# Side-chain replacements in a nanobody designed against endoribonuclease L-PSP

The starting design is a 116-residue nanobody modelled against a bacterial endoribonuclease L-PSP. All structures are computed, and every gain, loss or neutral effect is likewise an estimate rather than a measurement.

Target sequence: MSIIKQVEGLKPNGHYALAVVDGGRIYVSGQFSVSLENGEKVFGTVEDEAKRVLSNIDKILKAAGSSAAKILKSTVYVDDLKNWDKINDIYSSFFKDHIHARTIICVKELHYGFKLEMDVIAGF

Starting nanobody: QVQLQESGGGLVQAGGSLRLSCAASGNNSSILSYGWYRQAPGKEREFVAGILRDLTNEADSVKGRFTISRDNAKNTVYLQMNSLKPEDTAVYYCAALAENQYDRYWGQGTQVTVSS

A model of the two together, with the target as the first chain:
């Protein structure tokens, strides 16, 4: 088991890893819409936040030698299920031909007032 | 500390081949993965290929033309670039992600220029 602590401005704010590598899999902790450059929170529409979160996850995976094209499972936490179609459209645009296992679930609230959070498991 | 030095860049005609090398020194047991990135003028640095142990991943834009590999005995990572196109013109950077470090180590880059 190997631990990834930070990629650019992306780092955990607590007792957890940014990602874990084990058995040819990469387990990425929940990501919010934060700036890759400096880690500052970047609020926006659900579309804006989803695009940034997906881009950040892709950067974390690439730093480990993988990429978003190798995602096996993603979990999306949203604050409002009315956003389901918008998230699905962002997924289609971002992943194109790459299909993977997905869960979208509504939660009572997300940290800092974000509209969405994601975690993923990727291969190679 | 890990130091990375790229070599093998240069000027090549479209359709040609180059092999880039990245020698790692001062490092050793802590490196988790290596990657190749490139940056064309006025563009952001983009991922080209990565390797973790024997697991490899080439970006879709270069898949089938570029291959990442490594020689652990030499602490060296390679990028074999075939069927080169003018769009591949960029500075190519080697990166290494070490366990328990706060970010990647980067090389200084090597220029690849593909003429039509």
């Amino acid at each position: 088991m190997s631990i990834i602590k930070q990629v650019e401005g992306l780092k955990p704010n607590g007792h957890y890893a940014l990602a874990v590598v084990d058995g040819g899999r990469i387990y990425v902790s929940g990501q919010f819409s934060v700036s890759l450059e400096n880690g500052e929170k970047v609020f926006g529409t659900v579309e804006d936040e989803a695009k940034r979160v997906l881009s950040n996850i892709d950067k974390i995976l690439k730093a480990a030698g993988s990429s978003a094209a190798k995602i096996l499972k993603s979990t999306v936490y949203v604050d409002d299920l009315k956003n389901w179609d918008k998230i699905n459209d962002i997924y289609s645009s971002f992943f194109k031909d790459h299909i993977h296992a997905r869960t979208i679930i509504c939660v009572k609230e997300l940290h800092y007032g974000f509209k969405l959070e994601m975690d993923v498991i990727a291969g190679f | 500390q890990v130091q990375l030095q790229e070599s093998g860049g240069g000027l090549v005609q479209a359709g040609g081949s180059l092999r880039l090398s990245c020698a790692a020194s001062g490092n050793n047991s802590s490196i988790l993965s290596y990657g190749w990135y490139r940056q064309a003028p006025g563009k952001e640095r983009e991922f080209v290929a990565g390797i973790l142990r024997d697991l490899t991943n080439e970006a879709d834009s270069v898949k089938g033309r570029f291959t990442i590999s490594r020689d652990n005995a030499k602490n060296t990572v390679y990028l074999q670039m075939n069927s080169l196109k003018p769009e591949d013109t960029a500075v190519y950077y080697c990166a290494a992600l070490a366990e328990n470090q706060y970010d990647r180590y980067w090389g200084q880059g090597t220029q690849v220029t593909v003429s039509s």

Numbering is sequential along each chain and follows no antibody scheme. CDR3 lies along the target's N-terminal strand and loop, from Ser2 to Glu8. CDR1 reaches that strand and a helix ending at target Ala64, which the framework also touches. CDR2 covers target Val21, the loop around Ser66 and the C-terminal Phe124. Each mutant is made from, and compared with, the best design so far, called the baseline.

## Mutant 1: L55T

Leu55 in CDR2 rests against target Phe124. Under L55T, the predicted affinity falls sharply, and no reliable binding arrangement emerges. Threonine branches right beside the backbone, which may fit poorly next to the aromatic ring.

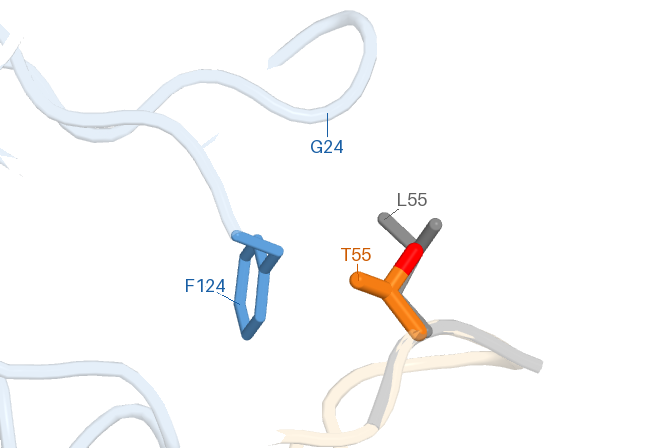
L55T overlaid on the baseline pose near target Gly24 and Phe124, with the old side chain gray, the new one orange and target residues blue. The close-ups each come from a single predicted structure, whose polar contacts are dashed; the text counts only contacts that most of the models share.

## Mutant 2: L52M

Leu52 in CDR2 contacts the hydrophobic target residues Val21 and Phe124. If the binder takes on L52M, its predicted engagement is severely impaired. Methionine reaches the same residues, so the contacts do not explain the loss.

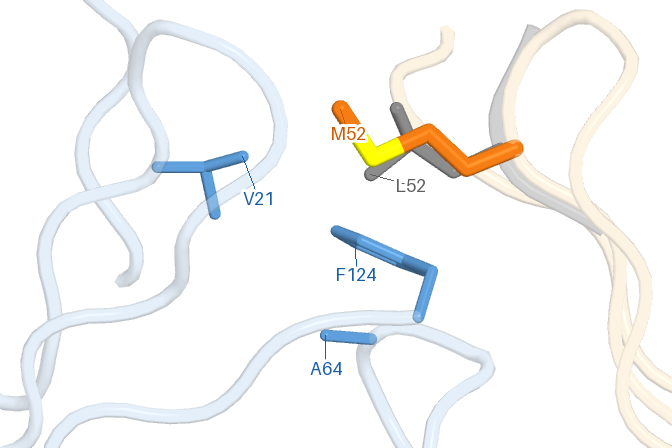
L52M with target Val21, Ala64 and Phe124.

## Mutant 3: L32H and N57W

Leu32 in CDR1 lies against target Ser2 and Ile4. Asn57 in CDR2 hydrogen-bonds to the backbone of target Ser66 and touches Lys70. Once L32H and N57W are introduced, the modelled interaction weakens greatly, and the binder's placement becomes uncertain. Either a more polar residue against Ile4 or a bulky ring against the loop could be responsible.

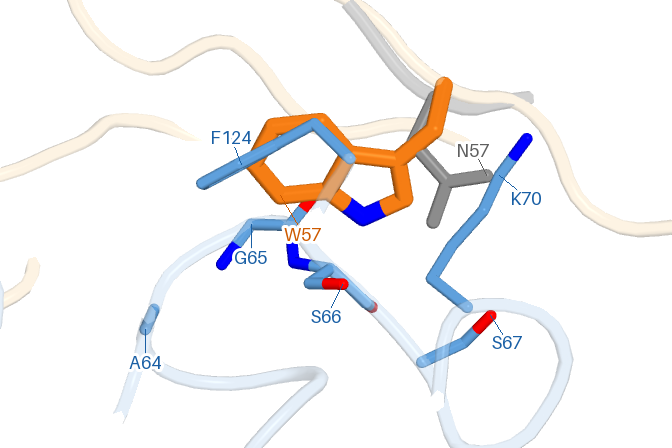
N57W overlaid on the baseline pose near target Ala64 to Ser67, Lys70 and Phe124.

## Mutant 4: L32I

This replacement swaps Leu32, which touches target Ser2 and Ile4, for its isomer. The L32I variant is predicted to engage the target less strongly than the baseline. Isoleucine keeps the Ser2 contact but loses Ile4, suggesting that shape matters here as well as hydrophobicity.

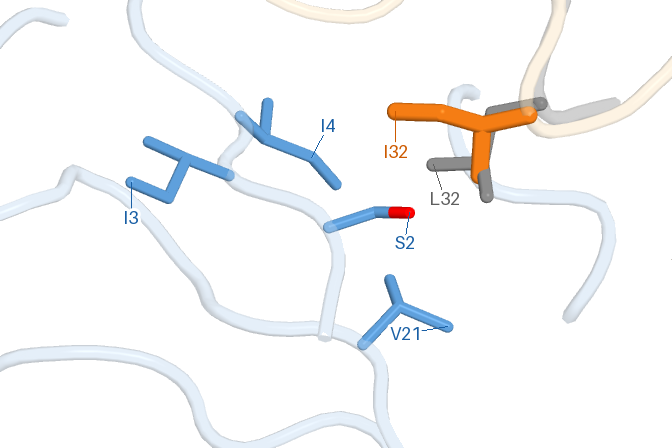
L32I with target Ser2, Ile3, Ile4 and Val21.

## Mutant 5: G50N

Gly50 in CDR2 only grazes target Gly65. G50N appears to hurt predicted binding badly, leaving no dependable model of the complex. The chains may approach too closely here to admit an asparagine side chain.

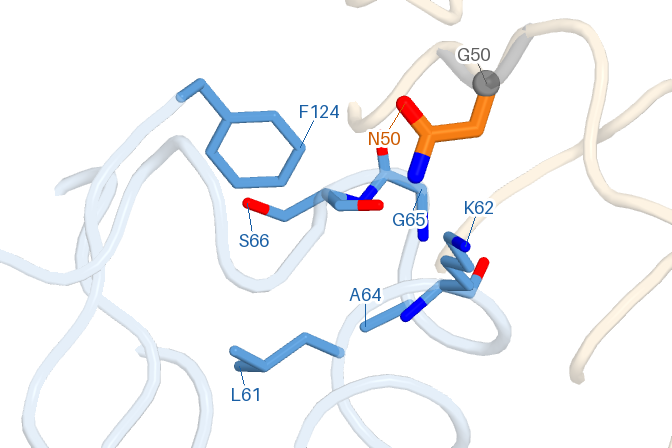
G50N overlaid on the baseline pose near target Lys62, Ala64, Gly65, Ser66 and Phe124.

## Mutant 6: L32V

Valine shortens the side chain with which Leu32 meets target Ser2 and Ile4. Our model suggests that L32V greatly hinders recognition, and it cannot place the binder convincingly. Like isoleucine, valine branches early, and being smaller it probably falls further short of Ile4.

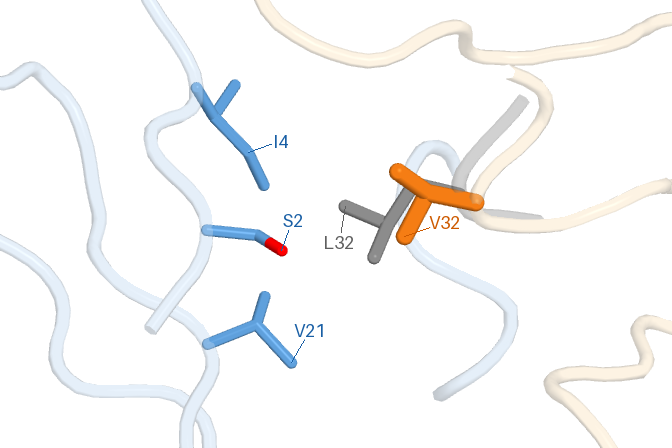
L32V overlaid on the baseline pose near target Ser2, Ile4 and Val21.

## Mutant 7: L55R

A long, charged side chain replaces Leu55 against target Phe124. Under L55R, the predicted affinity hardly moves, and the baseline stands. Arginine keeps the contact and adds a hydrogen bond to the Phe124 backbone.

Elsewhere, binder Arg53 reaches Phe124 and binder Asn100 forms a backbone hydrogen bond with target Ile3. Binder Tyr37 loses its bond to target Lys62, while binder Lys63 is no longer near the like charge of target Lys70. These shifts may roughly cancel.

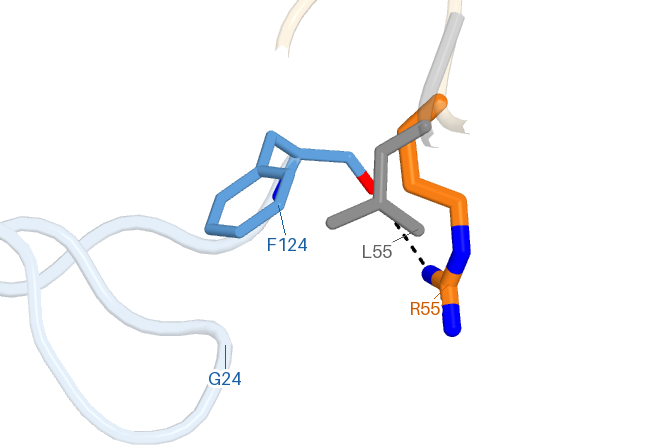
L55R with target Gly24 and Phe124.

## Mutant 8: S33A

Ser33 in CDR1 hydrogen-bonds to the backbone of target Ala63 and touches Ala64. If the binder takes on S33A, its predicted engagement is enhanced, and this mutant becomes the baseline. Alanine gives up the hydrogen bond but stays against Ala64. A methyl group may suit this alanine-rich helix end better than a hydroxyl, which must shed water to bind.

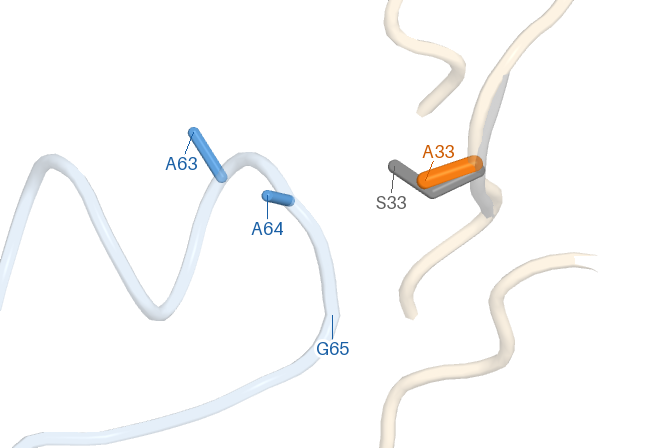
S33A with target Ala63, Ala64 and Gly65.

## Mutant 9: R104L

Arg104 in CDR3 forms a salt bridge with target Glu8 and leans on Ala63. Once R104L is introduced, the modelled interaction weakens drastically, with no credible docking. Leucine cannot pair with a carboxylate, so the missing salt bridge is a likely cause.

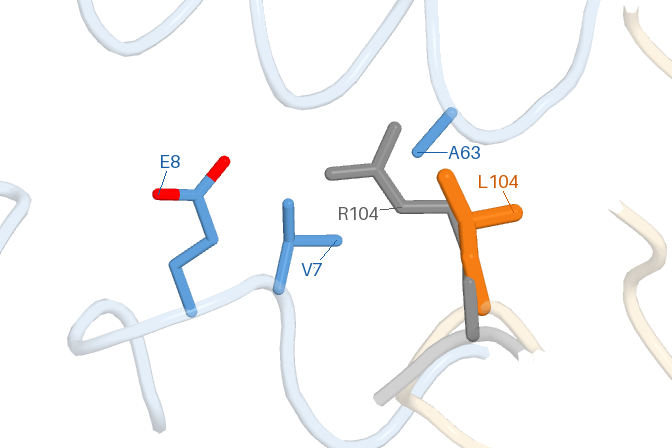
R104L overlaid on the baseline pose near target Val7, Glu8 and Ala63.

## Mutant 10: A33G and R104K

Binder Ala33 touches target Ala64, and binder Arg104 contacts target Glu8 and Ala63. The A33G/R104K variant is predicted to engage the target far less strongly than the baseline, and its position is unresolved. Glycine removes the methyl group, while lysine keeps the charge but lacks arginine's broad hydrogen-bonding head. Their effects cannot be separated.

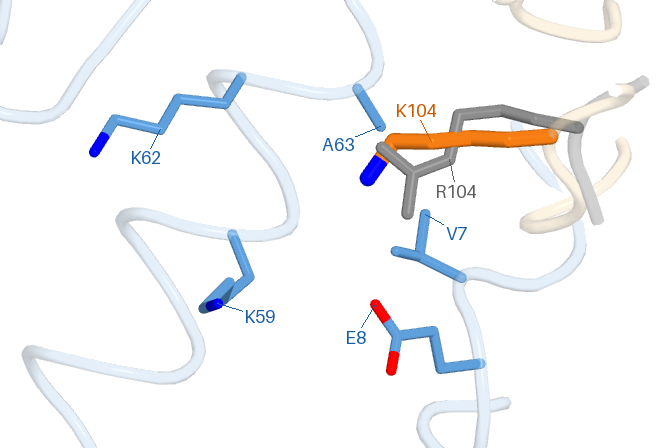
R104K overlaid on the baseline pose near target Val7, Glu8, Lys59, Lys62 and Ala63.

## Mutant 11: T56M

Thr56 in CDR2 makes only marginal contact with target Phe124. T56M seems to hurt predicted binding. Methionine finds no lasting partner on the target. The contacts explain little, although threonine may help shape the loop.

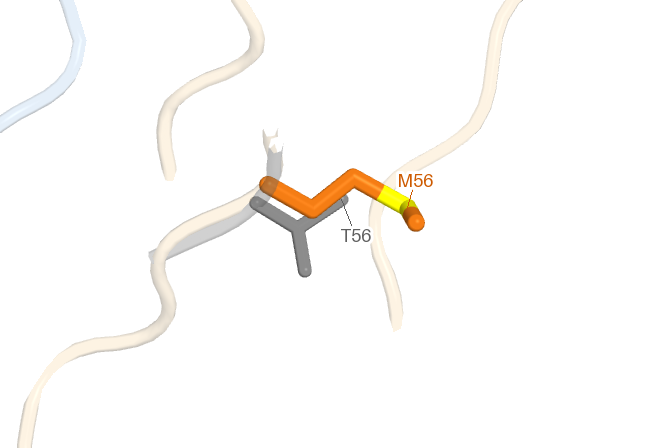
T56M, with no target residue near enough to draw.

## Mutant 12: T56R and L97Y

Thr56 brushes target Phe124, while Leu97 in CDR3 sits against target Ile4 and Ala63. Our model suggests that T56R with L97Y hinders recognition. Arg56 makes no stable target contact. Tyr97 keeps leucine's partners and hydrogen-bonds to the backbone of target Lys5 and Gln6.

Binder Tyr102 trades its packing against target Gln6 for a backbone bond, and binder Glu99 and Asp103 lose their packing against target Ser2 and Glu8, respectively. The larger ring may displace CDR3, but the loss could equally come from position 56.

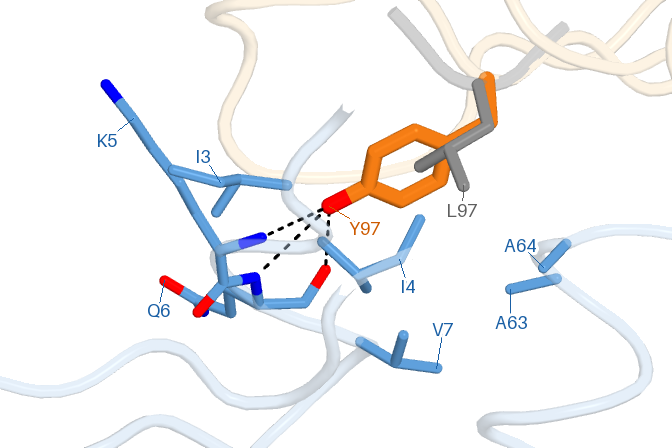
L97Y with target Ile3 to Val7, Ala63 and Ala64.

## Mutant 13: L52H and L55S

In the baseline, Leu52 contacts target Val21 and Phe124, and Leu55 contacts target Gly24 and Phe124. Under L52H and L55S, the predicted affinity moves upward, and both replacements join S33A in the baseline. His52 lies against Gly65 and Phe124, while Ser55 retains only Phe124.

Binder Asn100 gains a hydrogen bond to the target Ile3 backbone, and binder Asp103 loses its packing against target Glu8. Binder Asn57 and Lys63 no longer adjoin target Lys70, which eases a possible repulsion between the lysines. A flat ring and a small neighbour may fit well around Phe124, though neither can be credited alone.

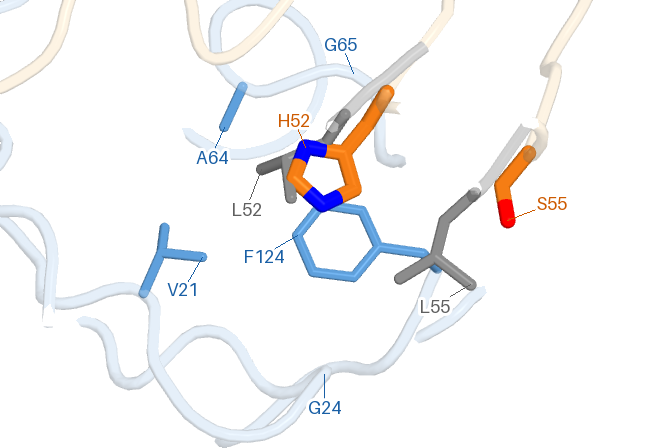
L52H and L55S with target Val21, Gly24, Ala64, Gly65 and Phe124.

## Mutant 14: Q101T

Gln101 in CDR3 forms a backbone-to-backbone hydrogen bond with target Lys5. If the binder takes on Q101T, its engagement will likely be preserved, and the baseline keeps glutamine. Threonine only skims target Lys5 and Gln6, but binder Asn100 switches its hydrogen bond from target Ile3 to Lys5, perhaps compensating.

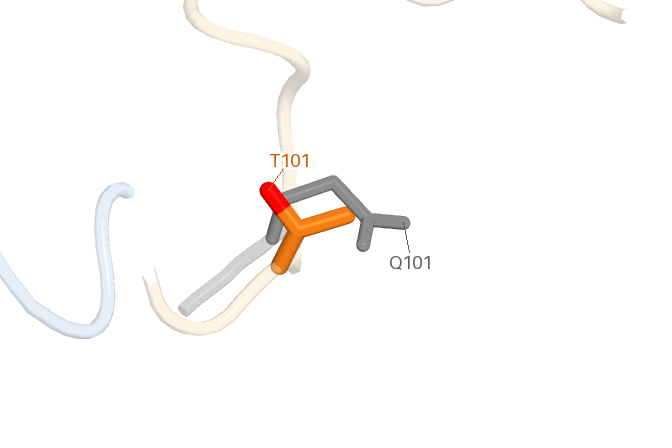
Q101T, with no target residue within drawing range.

## Mutant 15: N57W

Asn57 now hydrogen-bonds to target Ser67 and the backbone of Ser66. Once N57W is introduced, the computed interaction weakens severely, and no trustworthy complex forms. Tryptophan probably crowds this polar loop and cannot reproduce the amide's bonds. It may therefore have been enough to cause the loss in mutant 3.

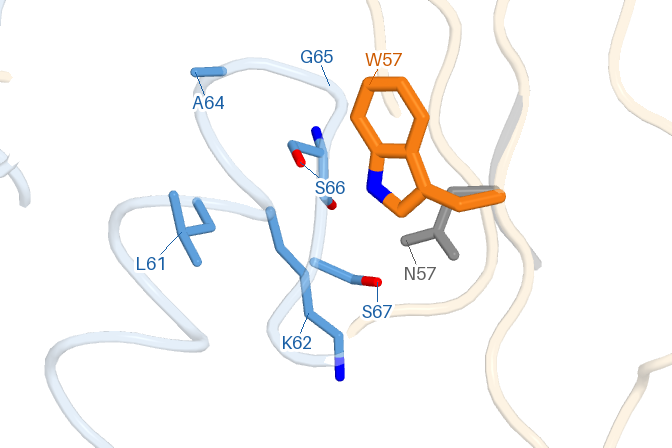
N57W overlaid on the baseline pose near target Leu61, Lys62 and Ala64 to Ser67.

## Mutant 16: Y102D

Tyr102 in CDR3 lies against target Lys5 and Gln6, with a backbone-to-backbone bond to Gln6. The Y102D variant is predicted to engage the target much less strongly than the baseline, without a well-defined orientation. Another negative charge beside binder Asp103 may disturb the loop or be disfavored near target Glu8.

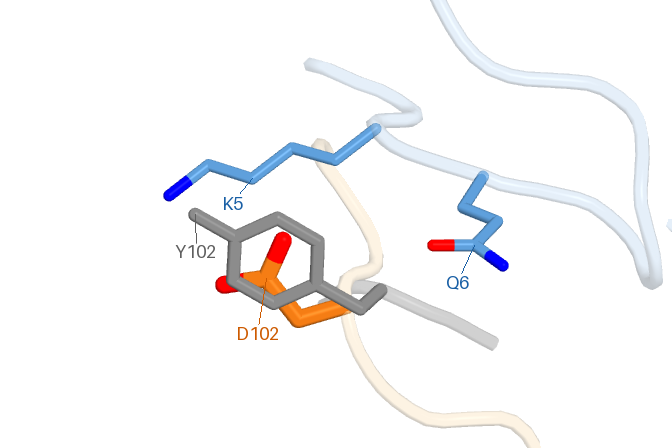
Y102D overlaid on the baseline pose near target Lys5 and Gln6.

## Mutant 17: D103S

Asp103 in CDR3 touches target Val7 and hydrogen-bonds to the backbone of Glu8. D103S looks neutral for predicted binding and is not carried forward. Serine holds no persistent target contact, and binder Asn100 loses its bond to the target Ile3 backbone. These contacts apparently contribute little on balance.

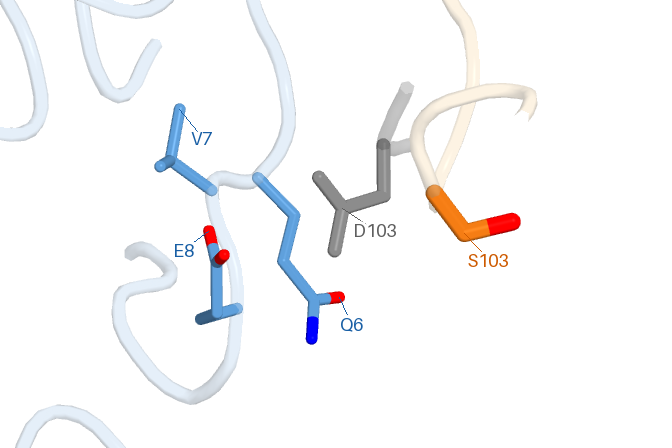
D103S with target Gln6, Val7 and Glu8.

## Mutant 18: N57H and Q101P

Binder Asn57 bonds to target Ser66 and Ser67, and the backbone of binder Gln101 bonds to target Lys5. Our model suggests that N57H with Q101P strongly hinders recognition, leaving the binding mode undetermined. Histidine may be too bulky for the serine loop, while proline restricts the backbone and removes its amide hydrogen. Either could account for the result.

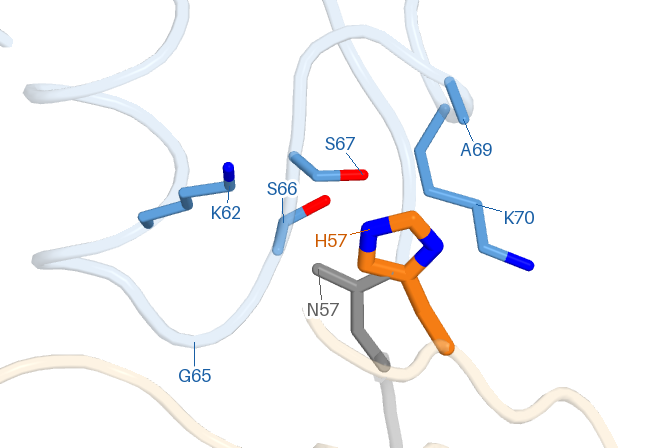
N57H with target Lys62, Gly65 to Ser67, Ala69 and Lys70.

## Mutant 19: Y102G

This replacement removes the side chain of Tyr102, which lies against target Lys5 and Gln6. Under Y102G, the predicted affinity rises, and the mutant becomes the baseline. Glycine makes only faint contact with those residues, so its own contacts do not explain the gain. Its flexibility may let CDR3 settle along the target. The ring appears dispensable, suggesting that the loss with Y102D arose from aspartate itself.

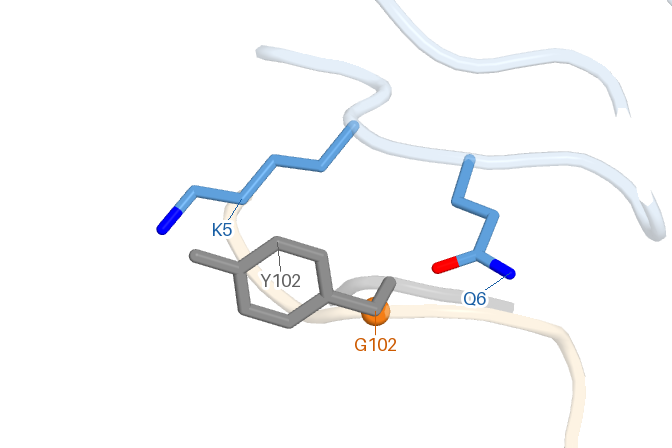
Y102G with target Lys5 and Gln6.

## The resulting design

The best design carries S33A, L52H, L55S and Y102G. It is predicted to bind far better than the starting design, and its interface is modelled with confidence.

Final nanobody: QVQLQESGGGLVQAGGSLRLSCAASGNNSSILAYGWYRQAPGKEREFVAGIHRDSTNEADSVKGRFTISRDNAKNTVYLQMNSLKPEDTAVYYCAALAENQGDRYWGQGTQVTVSS

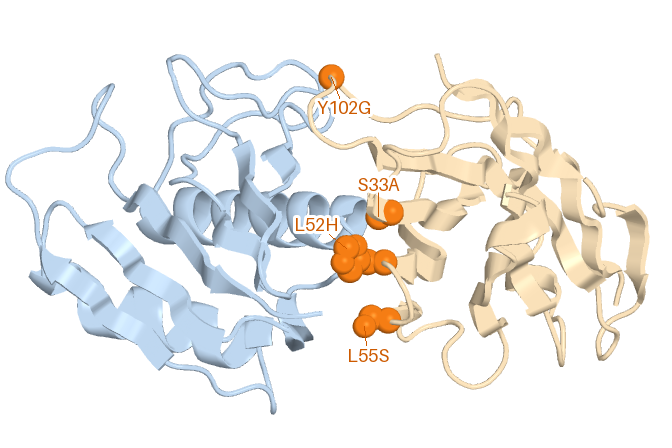
The whole final complex, with the target pale blue, the binder pale orange and side chains that differ from the start as orange spheres.

## What this target wants from a binder

The predictions favor a hydrophobic core of binder Leu32, Ala33 and Leu97 against target Ile4, Val21, Ala63 and Ala64, with framework Phe47 on target Lys62. Leucine is preferred at 32 and alanine over serine at 33. Around target Phe124, they favor histidine at 52 together with serine at 55, flanked by the original Gly50, Thr56 and Asn57.

In CDR3, they favor arginine at 104 to pair with target Glu8, and glycine at 102. Binder Glu99 and Asn100 supply hydrogen bonds along the target's N-terminal segment, while positions 101 and 103 accept threonine and serine, respectively.

The predictions argue against β-branched residues at 32, asparagine at 50, methionine at 52 or 56, threonine at 55, tryptophan at 57, aspartate at 102 and leucine at 104. Throughout, side-chain fit appears to matter more than added hydrogen bonds.